Client: The target is a DUF222 domain-containing protein from Actinomycetota: MSTLLGIYLQDHHAAAMAGTRLARRAASRIDDGKSELATIATEIADDLGTLERLMKHLDVGRNRLKDAAALAGETIARLKPNGRLSERSPLSEVLELETLVVGITGKEALWRSLCTVPAVSTAEIDRLIARAQDQRRRVETLREAAARRCFAGTS

The starting minibinder is: MSDDDRRRERRERGEALEELLEYVGEIIDYLREQGIDPDVIDEFAPEAAEVIRMALDADSPEGRERAADRFVEIVDRYDRRLS

Co-folded model of the target and the binder:
Amino acid sequence: MSTLLGIYLQDHHAAAMAGTRLARRAASRIDDGKSELATIATEIADDLGTLERLMKHLDVGRNRLKDAAALAGETIARLKPNGRLSERSPLSEVLELETLVVGITGKEALWRSLCTVPAVSTAEIDRLIARAQDQRRRVETLREAAARRCFAGTS
Amino acid sequence: MSDDDRRRERRERGEALEELLEYVGEIIDYLREQGIDPDVIDEFAPEAAEVIRMALDADSPEGRERAADRFVEIVDRYDRRLS
């Protein structure tokens, strides 16, 4: 495999590590849609495992520094006050779900890039793309509901 | 806000700091494993501590995002030294 593909996979692996933690945190902290978020968090963790298996197949090792940095960054974000209110403020819920939507969008891009790699099964990648698109739709629905709750008095 | 909400927020802040220190330790251990000069590794610890203080002192989500970005940037510099 090319060195560029290895770097690309390592960057996405680090992001996926942080994204998996974010998903678990959102599922534990957000009450509205908690069961749905828990299911999505499990799916995201499974997708990280799939990425790891694909990297192993492609003979690409993780970048442990990038992984640790991404996890530290996610941990730093957990130090945030939830606006001017408790940590469970409506704004914090919107921002967490928004970050998750962005992460899932990046994961879809990863799968689409892997379509160009001959050693990777097209059928498996198509399934992963559809799965990421479904996850994004489900999280976006929850994010829109959170936004309605948060910004209800702005009209 | 309920007393339970206040306790949970406090615990999460404490847990997050412990996790952050664990990641700092993992980075230091990895740099040692790769044979990085101990003097270079000694430079990382105060840089990490500065960013942690920055994050703890931040009074806004933007300030914490800047701290998170700064931490990733610092580690990226050390990653480049390995190549």
């Amino acid at each position: 495999m090319s060195t560029l593909l290895g770097i690309y996979l390592q960057d996405h692996h680090a992001a996926a590590m942080a994204g998996t933690r974010l998903a678990r945190r959102a599922a534990s902290r957000i009450d509205d849609g908690k069961s749905e978020l828990a299911t999505i968090a499990t799916e995201i963790a499974d997708d990280l495992g799939t990425l790891e298996r694909l990297m192993k197949h492609l003979d690409v090792g993780r970048n442990r520094l990038k992984d640790a940095a991404a996890l530290a960054g996610e941990t730093i974000a957990r130090l945030k006050p939830n606006g001017r209110l408790s940590e469970r403020s409506p704004l914090s819920e919107v921002l967490e779900l928004e970050t998750l939507v962005v992460g899932i969008t990046g994961k879809e891009a990863l799968w689409r890039s892997l379509c160009t790699v001959p050693a990777v099964s097209t059928a498996e990648i198509d399934r992963l793309i559809a799965r990421a698109q479904d996850q994004r739709r489900r999280v976006e629905t929850l994010r829109e509901a959170a936004a309605r709750r948060c910004f209800a008095g702005t009209s | 806000m309920s007393d339970d909400d206040r306790r949970r927020e406090r615990r999460e802040r404490g847990e997050a700091l412990e996790e952050l220190l664990e990641y700092v330790g993992e980075i230091i251990d990895y740099l040692r494993e790769q044979g990085i000069d101990p003097d270079v590794i000694d430079e990382f610890a105060p840089e990490a501590a500065e960013v942690i203080r920055m994050a703890l002192d931040a009074d806004s989500p933007e300030g914490r995002e800047r701290a998170a970005d700064r931490f990733v940037e610092i580690v990226d510099r050390y990653d480049r030294r390995l190549s």

Consultant: Every structure and binding outcome here is a computed prediction, not a measurement.

Client: The first mutant has phenylalanine in place of binder Tyr23, which hydrogen-bonds to target Arg21 and rests against Leu71 and Ala72. Stronger binder, weaker binder, or no change?

Consultant: A stronger binder, by prediction, so it becomes the reference, the design that further edits build on. Phe23 gives up the hydrogen bond but stays against target Leu71 and Ala72. Elsewhere, binder Leu17 meets target Leu79, while binder Val72 leaves target Ala69. This nonpolar patch probably suits a ring without a hydroxyl.

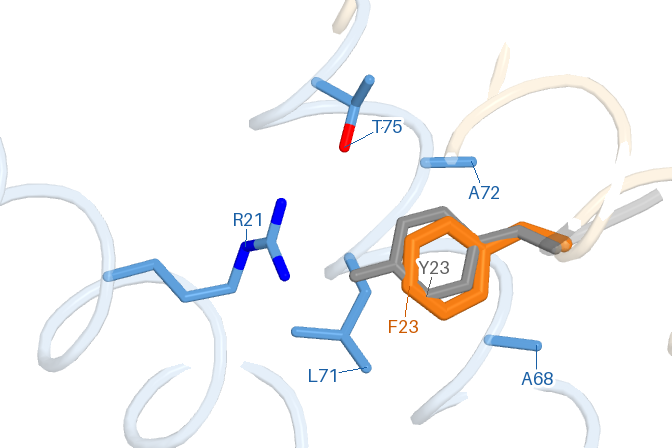
Phenylalanine (orange) in place of binder Tyr23 (gray), with target Arg21, Leu71 and Ala72 in blue. In every panel, a dashed line is a polar contact in that particular model; the discussion ignores those that don't recur across predictions.

Client: Take histidine in place of binder Glu62, which contacts target Leu95, and glycine in place of Tyr78, which grazes target Leu65. Which binds more tightly, mutant or reference?

Consultant: The reference, by a wide predicted margin. The mutant cannot be placed reliably on the target. Glycine may loosen the binder's third helix, but neither edit is isolated.

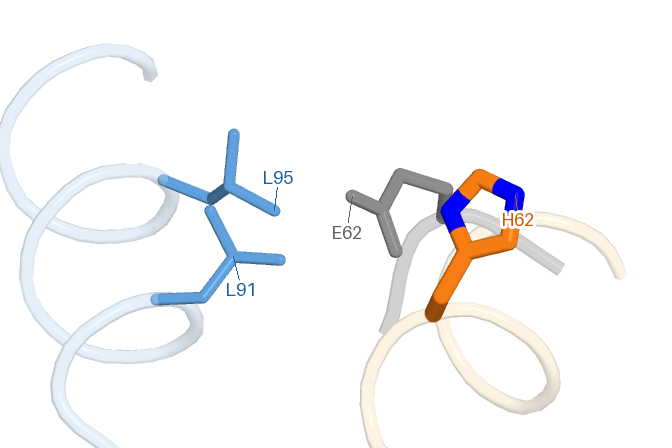
Histidine in place of binder Glu62, with target Leu91 and Leu95.

Client: Binder Arg64 lies against target Ala77 and Leu79 and hydrogen-bonds to their backbones. With lysine in its place, is binding increased, decreased, or unchanged?

Consultant: Essentially unchanged in the prediction, so the reference stays. Lysine still touches target Ala77 but makes neither hydrogen bond, suggesting those bonds are dispensable. Binder Ala55 picks up target Ile76, while binder Leu17 loses target Leu79.

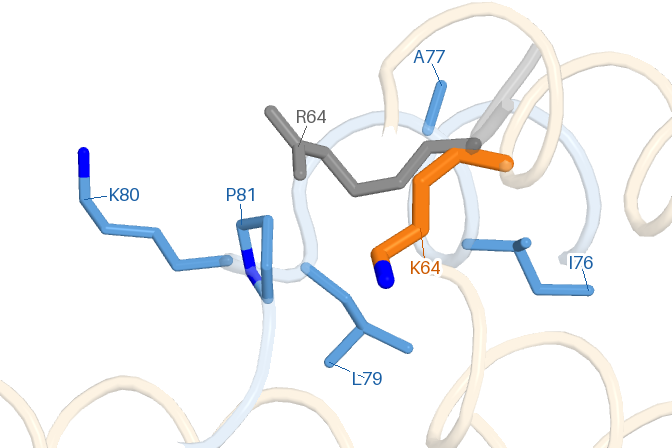
Lysine in place of binder Arg64, with target Ala77 and Leu79.

Client: Consider histidine in place of binder Leu56 and alanine in place of Arg64. Both originals contact target Leu79. Better, worse, or the same?

Consultant: Far worse, as modelled. His56 finds no lasting contact and Ala64 only brushes target Ile76 and Leu79, though binder Phe23 gains target Arg21. Together the edits probably leave target Leu79 poorly covered.

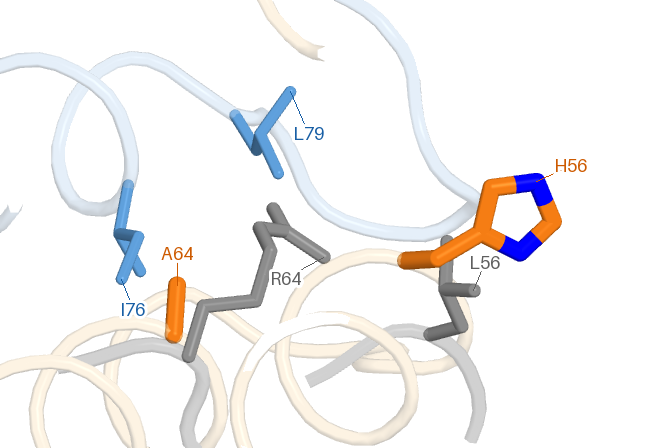
Histidine in place of binder Leu56 and alanine in place of Arg64, with target Ile76 and Leu79.

Client: Binder Leu17 and Leu56 touch target Leu79; this mutant has phenylalanine and methionine in their respective places. It adds alanine in place of Glu26, which skims target Ala68, and histidine in place of Tyr30, which meets target Arg64 and Leu65. Does it at least match the reference?

Consultant: No, it is predicted to fall far short, with no dependable bound arrangement. Reshaping both leucines may spoil the fit around target Leu79, but the blame cannot be apportioned.

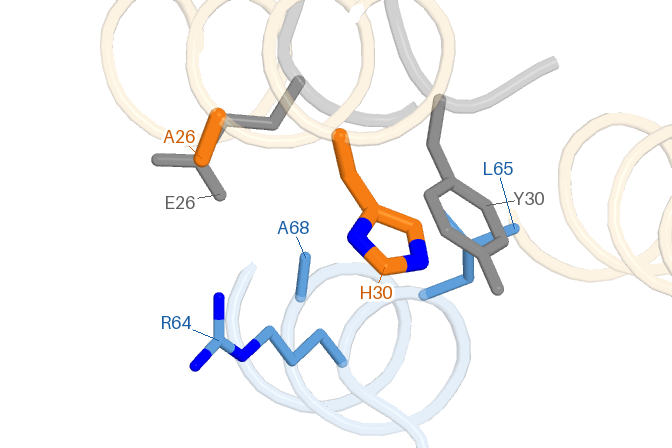
Histidine in place of binder Tyr30 and alanine in place of Glu26, with target Arg64, Leu65 and Ala68.

Client: Binder Leu20 sits against target Ala72 and Ile76. How does valine in its place affect the bound state?

Consultant: The modelled bound state is greatly destabilised, leaving the binder's position uncertain. Valine is shorter and less comfortable in a helix, so it probably cannot fill leucine's space. Being hydrophobic is apparently not enough.

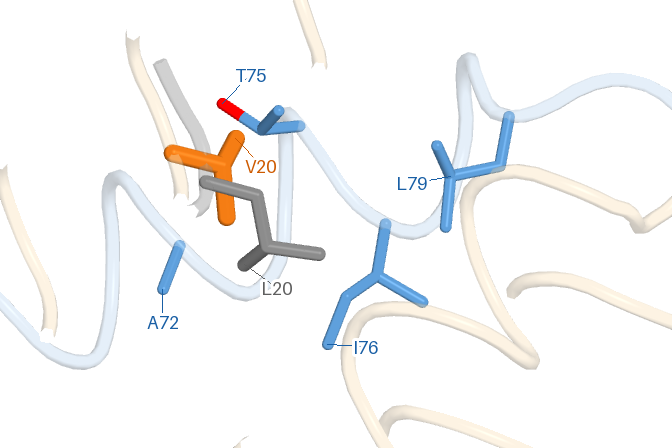
Valine in place of binder Leu20, with target Ala72 and Ile76.

Client: How would you sort methionine in place of binder Ala16, which grazes target Thr75 and Arg78, plus phenylalanine in place of Leu17, beside target Leu79: stronger, weaker, or no change?

Consultant: Much weaker, by prediction. No clear docking emerges. Enlarging two neighbours may crowd the target helix, though either edit could be responsible.

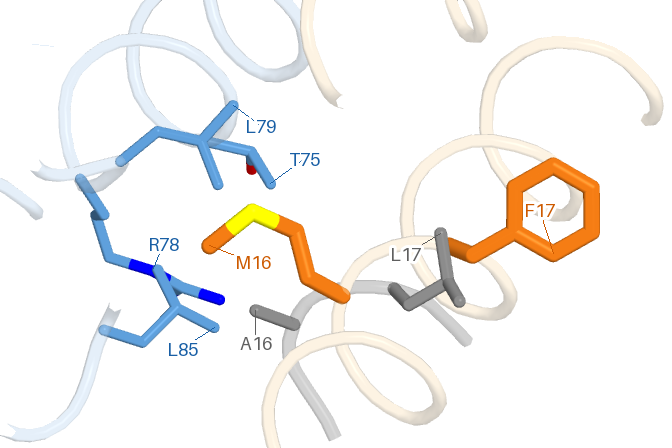
Methionine in place of binder Ala16 and phenylalanine in place of Leu17, with target Thr75, Arg78 and Leu79.

Client: And just tyrosine in place of binder Ala16, at that light contact with target Thr75 and Arg78? Which holds more tightly, mutant or reference?

Consultant: The reference is expected to, by far. The mutant has no trustworthy placement. A broad, rigid ring probably does not fit this gap.

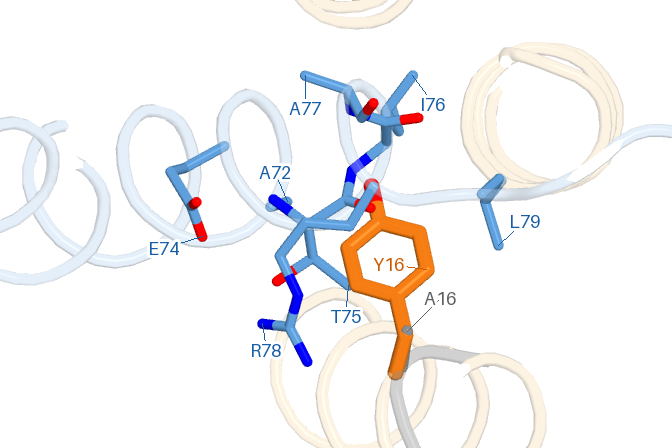
Tyrosine in place of binder Ala16, with target Thr75 and Arg78.

Client: Now pair phenylalanine in place of binder Leu17, against target Leu79, with tryptophan in place of Glu33, which forms a salt bridge with target Arg64. Does binding rise, fall, or hold?

Consultant: Predicted binding falls sharply, and the complex is poorly defined. Tryptophan cannot keep the salt bridge. Every mutant carrying Phe17 also fares badly, which makes it a suspect, although it never appears alone.

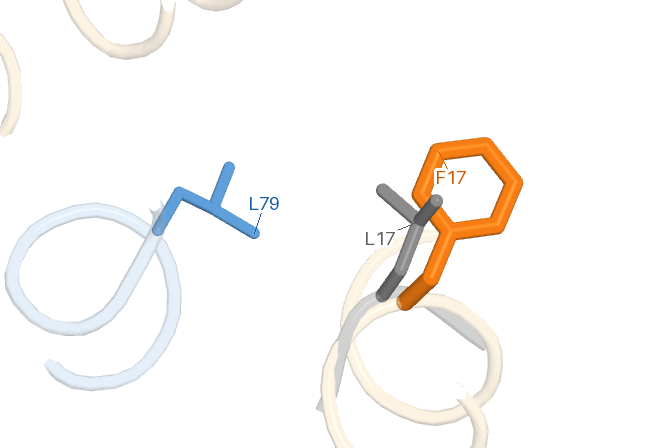
Phenylalanine in place of binder Leu17, with target Leu79.

Client: Is phenylalanine in place of binder Arg64, the backbone partner of target Ala77 and Leu79, better, worse, or the same?

Consultant: Far worse in the prediction, with no convincing bound structure. Since lysine is tolerated, a flexible, positive side chain probably suits the exposed carbonyls at this end of the target helix better than a ring does.

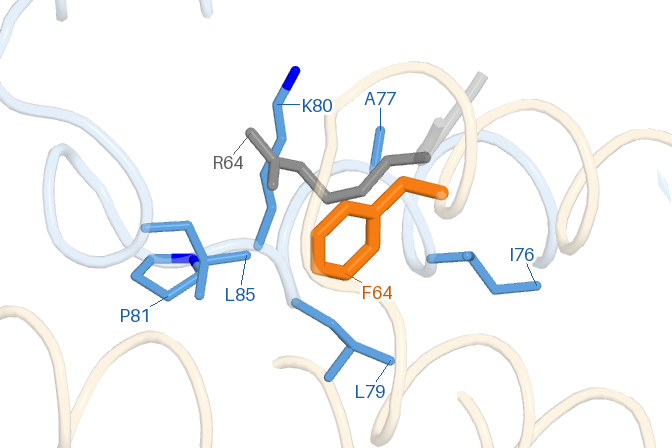
Phenylalanine in place of binder Arg64, with target Ala77, Leu79 and Lys80.

Client: Here the binder has glutamate in place of Phe23, which covers target Leu71 and Ala72; threonine in place of Tyr30, against target Arg64 and Leu65; arginine in place of Leu56, against target Leu79; and glutamine in place of Ala67, which skims target Ile76. Does it clear the reference's bar?

Consultant: No, its computed binding falls far short, and its contacts are unresolved. Putting charges on nonpolar patches is a plausible cause, though no single edit can be blamed.

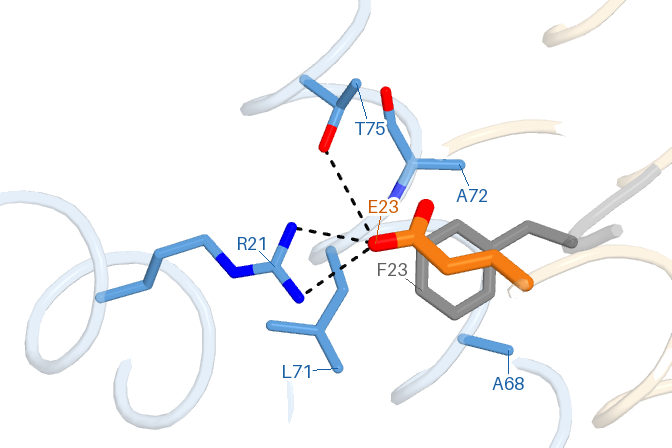
Glutamate in place of binder Phe23, with target Arg21, Leu71 and Ala72.

Client: Take phenylalanine in place of binder Ala16, near target Thr75 and Arg78; glutamate in place of Ile27, on target Leu65 and Ala68; aspartate in place of Tyr30, on target Arg64 and Leu65; and lysine in place of binder Ala68, on target Gly73 and Ile76. What happens to the bound state?

Consultant: It is predicted to be severely destabilised, with no settled orientation. Buried charge at binder positions 27 and 68 could contribute, as could another ring at 16.

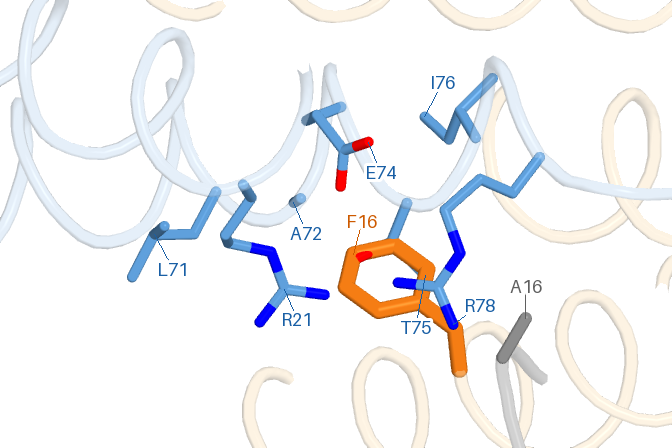
Phenylalanine in place of binder Ala16, with target Thr75 and Arg78.

Client: What of alanine in place of binder Glu9, which contacts target Ser86, and glutamine in place of Arg13, which brushes target Lys80? Stronger, weaker, or no change?

Consultant: Stronger, as modelled, and this becomes the reference. Ala9 rests on target Leu85, and Gln13 hydrogen-bonds to the backbone of target Lys80. Binder Phe23 gains target Arg21, while binder Arg64 loses its hydrogen bond to target Ala77. The neutral pair may fit this target loop better, though their contributions cannot be separated.

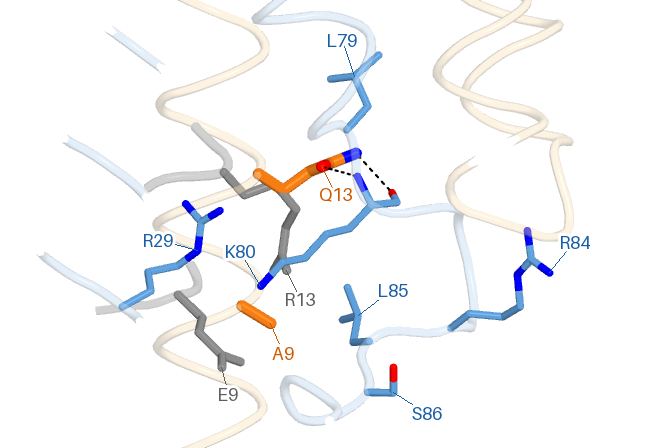
Alanine in place of binder Glu9 and glutamine in place of Arg13, with target Lys80, Leu85 and Ser86.

Client: This mutant has leucine in place of binder Ala16, which grazes target Thr75, Arg78 and Leu79, and serine in place of Tyr30, against target Arg64 and Leu65. It adds glutamate in place of binder Asp5 and arginine in place of Pro46, neither in regular target contact. Does it or the reference bind more tightly?

Consultant: The mutant is predicted to, and it becomes the reference. Leu16 settles against target Thr75 and Arg78, Ser30 only skims target Leu65, and binder Glu5 and Arg46 make no lasting contact. Binder Gln13 gains target Leu85, while binder Glu19 loses its salt bridge to target Arg78. Leucine may fill the gap without a ring's bulk, but the gain belongs to the edits together.

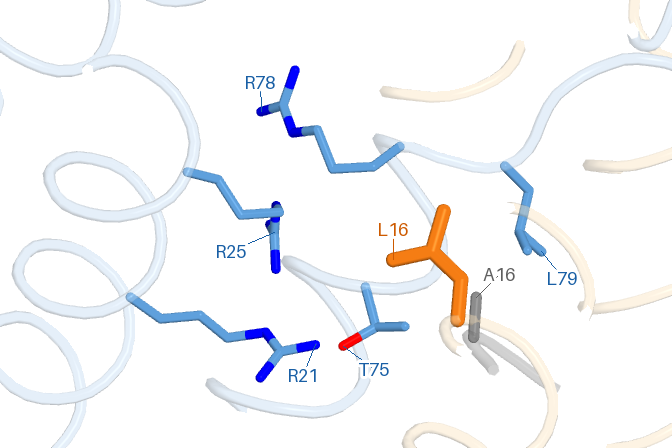
Leucine in place of binder Ala16, with target Thr75, Arg78 and Leu79.

Client: Binder Pro61 leans on target Leu95. With alanine in its place, is binding increased, decreased, or unchanged?

Consultant: About unchanged, by prediction, so the proline stays. Alanine scarcely reaches target Leu95, suggesting this contact matters little.

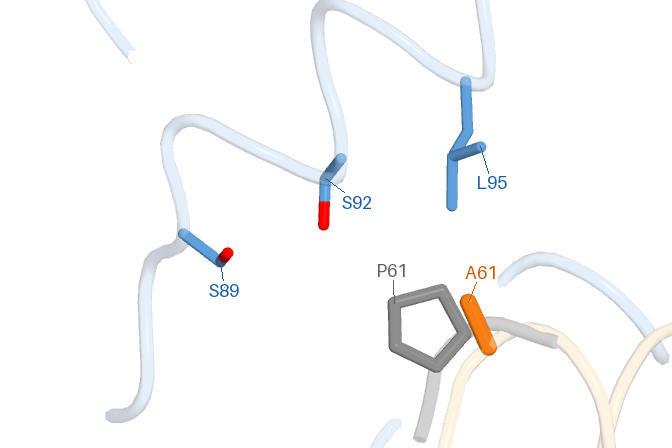
Alanine in place of binder Pro61, with target Ser92 and Leu95.

Client: Consider serine in place of binder Leu56, on target Leu79, and tryptophan in place of Asp59, which forms a salt bridge with target Arg84. Better, worse, or the same?

Consultant: Far worse, as computed, with no reliable binding position. Losing the nonpolar contact, the charge pair, or both could explain it.

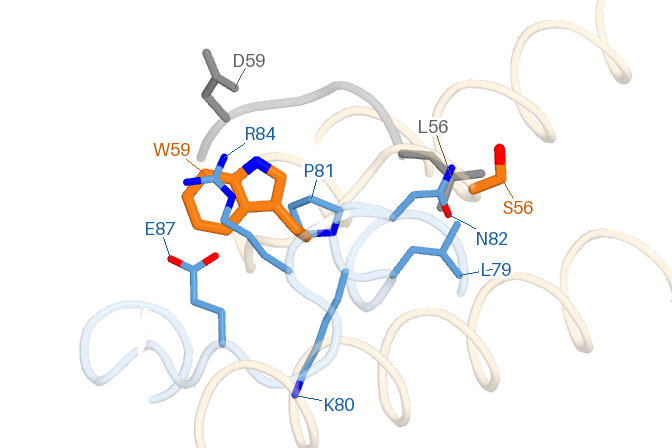
Serine in place of binder Leu56 and tryptophan in place of Asp59, with target Leu79 and Arg84.

Client: Which design is best overall?

Consultant: The one carrying Glu5, Ala9, Gln13, Leu16, Phe23, Ser30 and Arg46. It is predicted to bind far better than the start, through a confidently modelled interface: MSDDERRRARREQGELLEELLEFVGEIIDSLREQGIDPDVIDEFAREAAEVIRMALDADSPEGRERAADRFVEIVDRYDRRLS

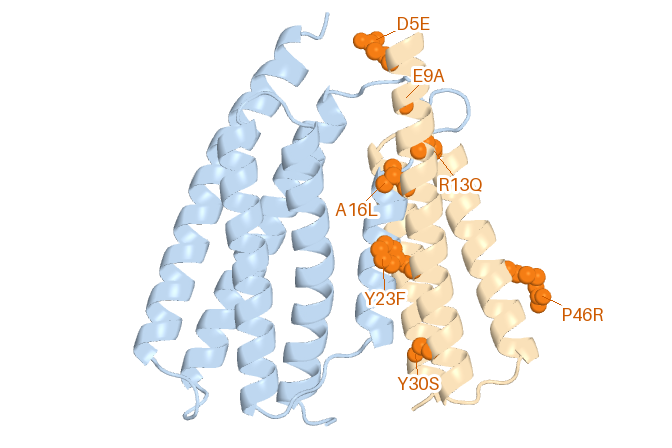
The whole final complex, with the target pale blue, the binder pale orange and side chains that differ from the start as orange spheres.

Client: What does this target want from a binder?

Consultant: The predictions favor nonpolar cover along the target from Leu65 to Leu79. The binder supplies it with Leu16, Leu17, Leu20, Phe23, Ile27 and Leu56, plus small Ala68, Phe71 and Val75. Single edits support leucine over valine at 20 and phenylalanine over tyrosine at 23.

Around the target's following loop, they favor arginine or lysine at binder position 64. Less directly, they support binder Gln13 for a backbone hydrogen bond, Ala9 against target Leu85, and Asp59 opposite target Arg84. Binder Tyr30 and Pro61 appear replaceable.

They disfavor aromatic rings at binder positions 16 and 64, and possibly 17. On the evidence of combined edits, they also disfavor polar or charged side chains at 23, 27, 56 and 68, where the binder meets the target's nonpolar face.